Q: The target is the mRNA 5'-phosphatase of Chlorovirus: MEGQLKNLLLNNDFRKVELEFRIGEMDGNRFVSSLRKVVWNQMKGKMKEAPEEQTIIDKYVGNGNKGVSTRFVATLDGNEFWEQKKKIDNTTVPSGKFAMRTSLTLEEKSTAPPPGTPIITSNSQFTMQRKKARTSYRMGPWRVDFTRVEQIPDNSDTEETYEVEVELVDVGIFFEKEIEQVLHEGKKIVDMLVSDITY

The starting nanobody, numbered sequentially like the target, is: EVQLLESGGGLVQPGGSLRLSCAASGFTFSKAGMSWVRQAPGKGPEWVSGIFFHGPSKYYAASVKGRFTISRDNSKNTLYLQMNSLRAEDTAVYYCARIIPSTTDLNKWPRGQGTLVTVSS

Predicted complex (target, then binder):
Amino acid sequence: MEGQLKNLLLNNDFRKVELEFRIGEMDGNRFVSSLRKVVWNQMKGKMKEAPEEQTIIDKYVGNGNKGVSTRFVATLDGNEFWEQKKKIDNTTVPSGKFAMRTSLTLEEKSTAPPPGTPIITSNSQFTMQRKKARTSYRMGPWRVDFTRVEQIPDNSDTEETYEVEVELVDVGIFFEKEIEQVLHEGKKIVDMLVSDITY
Amino acid sequence: EVQLLESGGGLVQPGGSLRLSCAASGFTFSKAGMSWVRQAPGKGPEWVSGIFFHGPSKYYAASVKGRFTISRDNSKNTLYLQMNSLRAEDTAVYYCARIIPSTTDLNKWPRGQGTLVTVSS
Repeated sequence: MEGQLKNLLLNNDFRKVELEFRIGEMDGNRFVSSLRKVVWNQMKGKMKEAPEEQTIIDKYVGNGNKGVSTRFVATLDGNEFWEQKKKIDNTTVPSGKFAMRTSLTLEEKSTAPPPGTPIITSNSQFTMQRKKARTSYRMGPWRVDFTRVEQIPDNSDTEETYEVEVELVDVGIFFEKEIEQVLHEGKKIVDMLVSDITY
Repeated sequence: EVQLLESGGGLVQPGGSLRLSCAASGFTFSKAGMSWVRQAPGKGPEWVSGIFFHGPSKYYAASVKGRFTISRDNSKNTLYLQMNSLRAEDTAVYYCARIIPSTTDLNKWPRGQGTLVTVSS
């Protein structure tokens, strides 16, 4: 993870680098990013910072490239943009009763559809939509996101999923802190969230 | 008040070299990440390079990697950019900037008045 992050920063505009931790569970060998609602609420209840609420709709398109996702993003407050993410690395490790997935991506935002995006003339041309009710908490250079998600089409037995993400938002911190220190800080937030969880 | 004074720009032929300097004052230089940002006529600012506050970690835009070298001398409060193998597309005003970690908007980073680099035959 550290070596991949260093290479990414060395070879790209640092502003396009996304570092994110997700809390989930293992289902056999598969990482599941949805938590039970009672667990999700307990973790959210640990946050002492002021919350920020946001409603987000993500609409995904197929592009044929493995490891690359393309989506149209709309927020209730009127922001709209296209976003393309290229998966660079992810690592999943145990964290208390849970699993922590660390994800490293290159992110591009644009007002126009990225090259290779199909022409969209109706909602039926999106392969998936995710409606997100998000509560965010700012912890220094980090943002902790508690997201309730409704996915369309729904391919699961559950109607909603509950996600917890810790994202580095002040990416310029890499010019003031060593990569190892930054990764350690993100892990400490996850460790706090997973500690002493009961149901 | 942050003050940044760029120097070393000029006219150079393609394939040539230039070394830019930036004298810094009004902040603790040795604890700040520093950057070179350039702006070609009629275009928005473009991030060129950044350097960690005490110098070992250096980062470059893809368009300049392998050709440009950022460095700093914290004892002299000075930032440098060595530019080799210059191309016509490198023509721009080059700004020395202090990195503000909480924003990626280059216009919000304190910067000097810039030094013009023209690459033309």

A: Structures and outcomes alike come from a prediction model and its scoring of the interface, with nothing measured in a lab.

Q: The first variant changes F to E at position 52 and Y to I at position 59, both in the binder's CDR2. F52 lies along target residues F174 to E178, and Y59 against target L9, L10 and F175. What happens?

A: It scores far below the start, which remains the template. No reliable binding arrangement emerges. Losing two rings from a largely hydrophobic patch may be responsible, though their effects can't be separated.

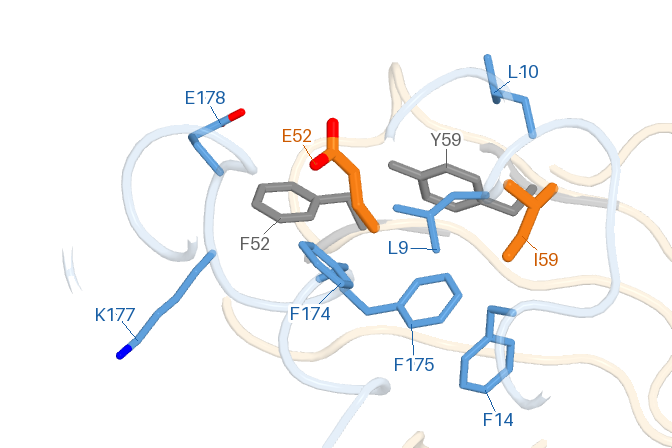
F to E at 52 and Y to I at 59 (old side chains gray, new orange), with target L9, L10 and F175 in blue. Dashes in these pictures mark polar contacts in a single prediction; the text counts only contacts that most of the models share.

Q: What about F to R at position 53 in CDR2? F53 touches target E176 and shares a backbone hydrogen bond with target F175.

A: The modelled interaction gets much stronger, and this becomes the template. R53 keeps both contacts and adds a hydrogen bond to E176's backbone. That bond, and a positive charge near target glutamates, probably explain the gain.

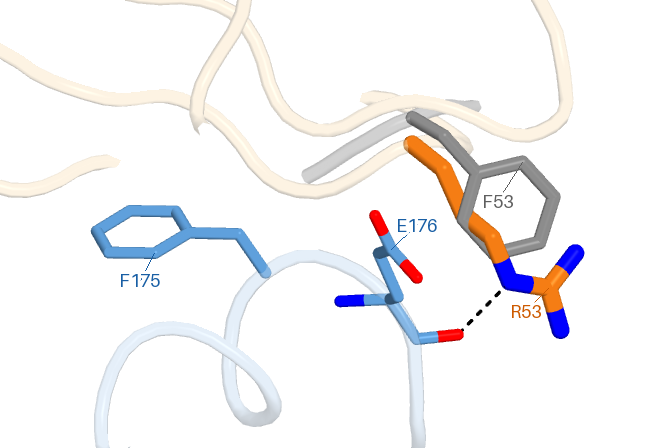
F to R at 53, with target F175 and E176.

Q: And Y to L at position 59, with P to Y at position 101 in CDR3? Y59 covers target L9, L10 and F175, while P101 meets target G172, I173 and E176.

A: The pair is expected to hurt badly and is dropped. The binder's placement becomes uncertain. Leucine may cover too little, or tyrosine may crowd proline's spot.

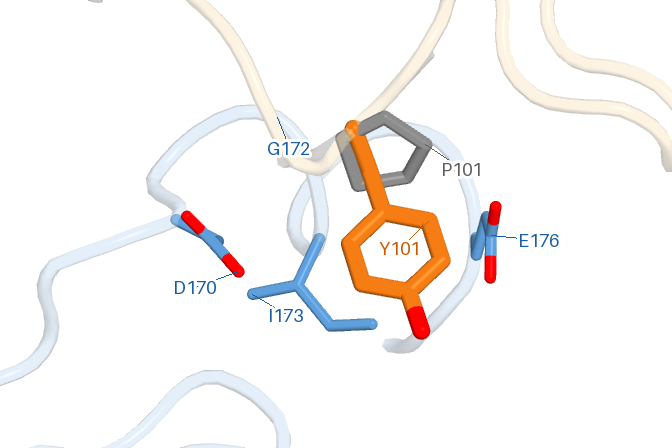
P to Y at 101, with target G172, I173 and E176.

Q: Next come F to L at position 52 and L to F at position 106 in CDR3. F52 spans target F174 to E178, whereas L106 only grazes target R15.

A: This is far inferior by the score, so the template stands. With no dependable complex to inspect, the lost ring at 52 is only a suspect.

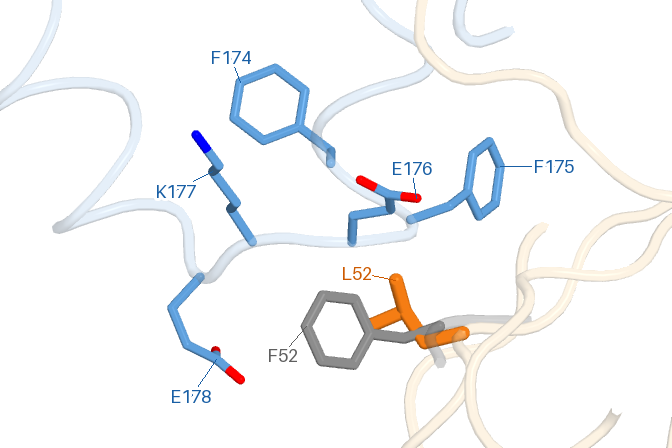
F to L at 52, with target F174 to E178.

Q: How about G to K at position 33 in CDR1, with Y to L at position 59? G33 just brushes target F175 and E176, and Y59 rests on target L9, L10 and F175.

A: It scores far below the template and is discarded. The binder finds no settled position. Lysine may lack room where glycine sat, or the tyrosine ring may be missed.

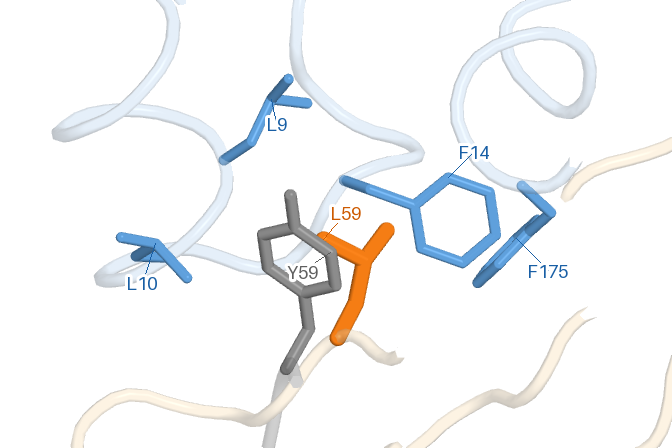
Y to L at 59, with target L9, L10 and F175.

Q: What of R to K at position 53 and P to N at position 56, both in CDR2? R53 hydrogen-bonds to the backbones of target F175 and E176, and P56 has no consistent contact.

A: This is superior by the score, and both mutations are carried forward. K53 preserves arginine's contacts, and N56 lightly touches target E178. So small a difference doesn't explain the gain or show which mutation supplies it.

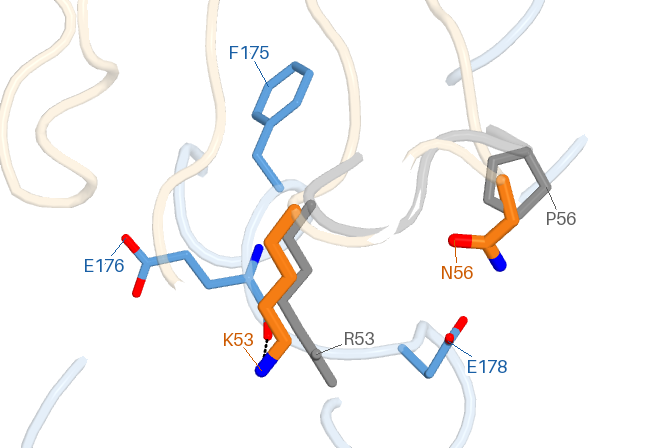
R to K at 53 and P to N at 56, with target F175, E176 and E178.

Q: K53 now holds the backbones of target F175 and E176. What does K to W at position 53 do?

A: The modelled interaction gets much weaker, so lysine stays. No trustworthy contacts are predicted. Given the earlier phenylalanine result, this site seems to prefer a flexible, positive side chain to a ring.

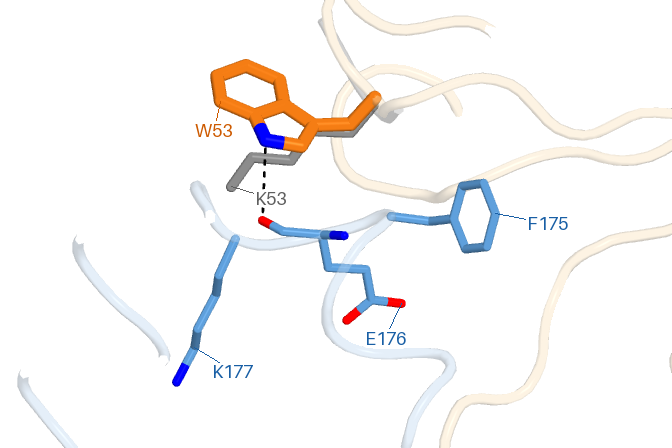
K to W at 53, with target F175, E176 and K177.

Q: Take H to R at position 54 in CDR2, with Y to W at position 59. H54 scarcely reaches target E178, and Y59 sits against target L9, L10 and F175.

A: The variant scores below the template and isn't kept. R54 forms a salt bridge with E178. W59 still touches L9 and F175 and hydrogen-bonds to L9's backbone, but loses L10. A poorer fit of the larger ring may outweigh the new bonds.

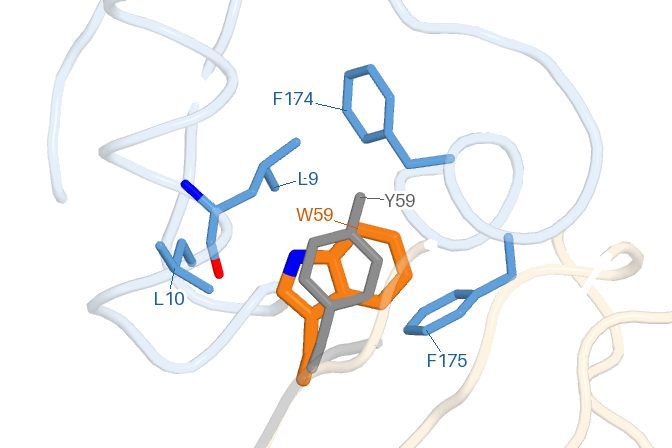
Y to W at 59, with target L9, L10 and F175.

Q: And F to Q at position 52, with I to F at position 99 in CDR3? F52 runs along target F174 to E178, and I99 presses on target F175.

A: Together they are expected to hurt greatly, and neither is retained. The complex is too uncertain to read, but disturbing two neighbors of F175 could spoil the fit around it.

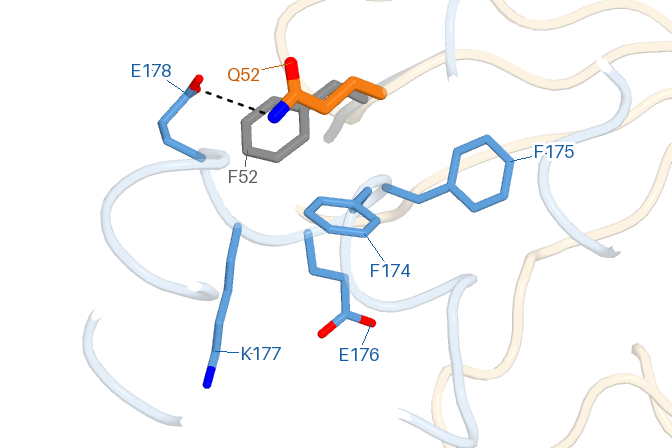
F to Q at 52, with target F174 to E178.

Q: What about K to Y at position 53 and K to T at position 58 in CDR2? K53 bonds to target F175 and E176, while K58 makes only glancing contact with target L10.

A: By the score this is far inferior, leaving the template unchanged. No clear binding mode appears. The result fits a preference for positive charge at 53, although the mutation at 58 may contribute.

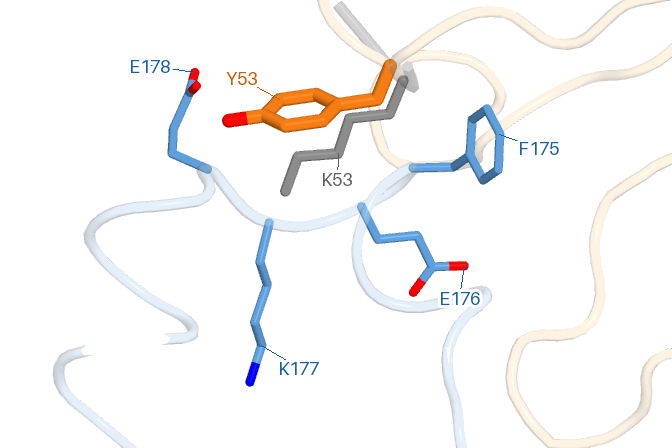
K to Y at 53, with target F175 to E178.

Q: Another variant has K to P at position 53 and T to S at position 104 in CDR3. K53 pairs with target F175 backbone to backbone, and T104 leans on target R15.

A: It scores far below the template and is set aside, with no credible placement. Proline lacks a backbone NH and restricts loop shape, so it could break that pairing, but serine's part is unknown.

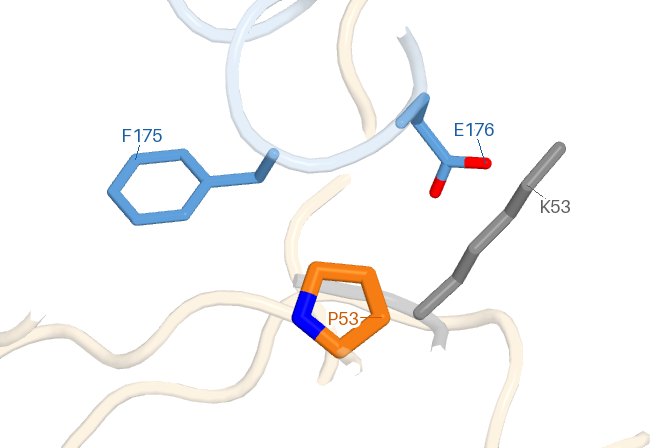
K to P at 53, with target F175 and E176.

Q: What does P to H at position 101 do alone? P101 nestles against target G172, I173 and E176.

A: The modelled interaction weakens sharply, so proline stays. Histidine's contacts can't be assigned. Proline's compact, rigid ring probably fits this target helix or holds CDR3 in shape.

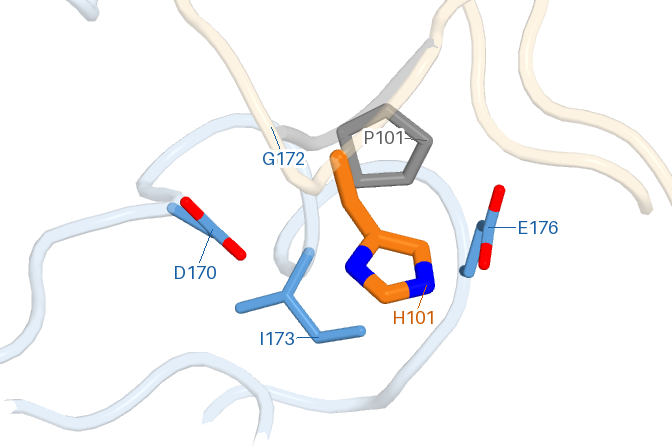
P to H at 101, with target G172, I173 and E176.

Q: And F to N at position 52 alone, replacing the ring along target F174 to E178?

A: It is expected to hurt and isn't adopted. N52 touches only F175, suggesting that a small amide can't cover the surface a ring does.

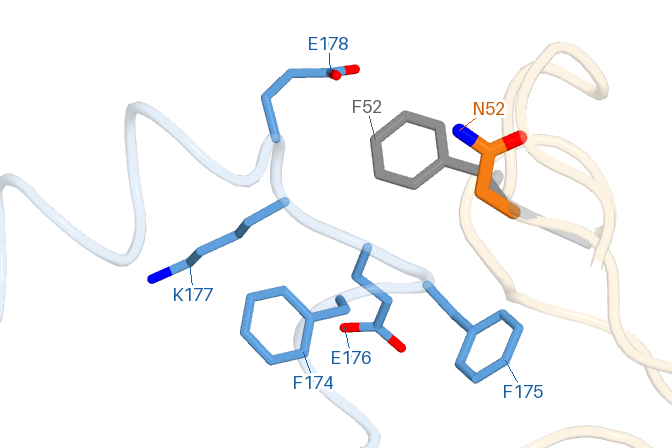
F to N at 52, with target F174 to E178.

Q: How about F to H at position 52, with H to R at position 54? F52 contacts target F174 to E178, and H54 only skims E178.

A: This scores above the template and replaces it. H52 lies against target F175, E176 and K177 and hydrogen-bonds to K177's backbone. R54 forms a salt bridge with E178, which also gains a hydrogen bond from binder N56. Histidine plausibly keeps a ring's coverage while arginine complements the acid, though neither mutation is tested alone.

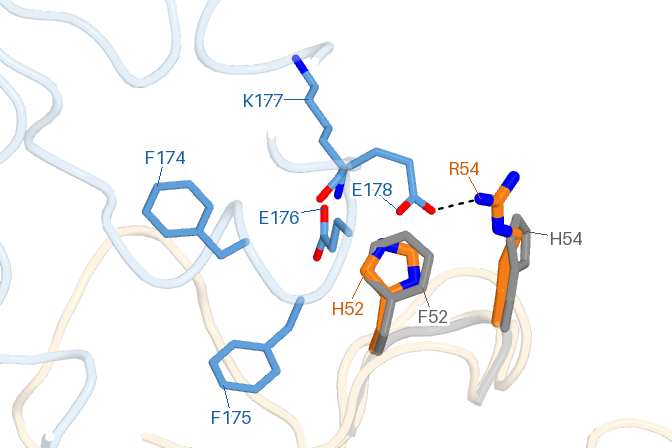
F to H at 52 and H to R at 54, with target F174 to E178.

Q: What about G to Y at position 50 in CDR2 and W to V at position 109 in CDR3? G50 hardly contacts target F175, and W109 rests on target F14.

A: The modelled interaction gets far weaker, and both are dropped. The binder has no convincing position. Crowding near F175 or lost aromatic contact with F14 could each be the cause.

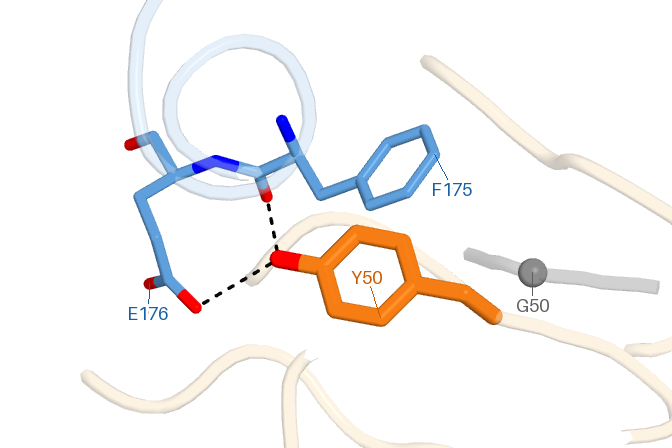
G to Y at 50, with target F175 and E176.

Q: Which design is best overall?

A: The one carrying H52, K53, R54 and N56, which has a confidently predicted interface and scores far above the start: EVQLLESGGGLVQPGGSLRLSCAASGFTFSKAGMSWVRQAPGKGPEWVSGIHKRGNSKYYAASVKGRFTISRDNSKNTLYLQMNSLRAEDTAVYYCARIIPSTTDLNKWPRGQGTLVTVSS

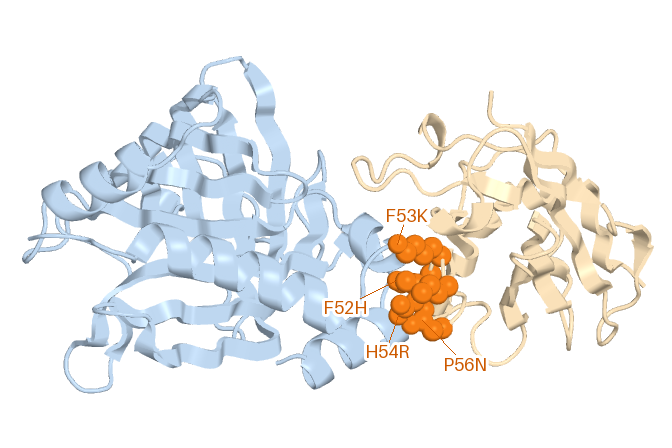
The final complex, with the target pale blue, the binder pale orange and side chains that differ from the start as orange spheres.

Q: What does this target want from a binder?

A: The predictions favor hydrophobic contact around target F175, with polar, positive partners for neighboring E176 to E178. In CDR2, that means a ring at 52, lysine or arginine at 53 bonding to the target backbone, and R54 and N56 engaging target E178.

They also favor keeping binder Y59 on target L9, L10 and F175, and binder P101 against target G172, I173 and E176. Support comes from binder I99 on target F175, W47 and W109 on target F14, T104 and L106 on target R15, and K65 bonding to target L10 and N11, though none of these is tested alone.

They disfavor asparagine at 52, aromatics at 53 and histidine at 101. Replacing Y59, putting proline at 53 or enlarging G33 or G50 also looks unfavorable, but that evidence comes only from paired mutations.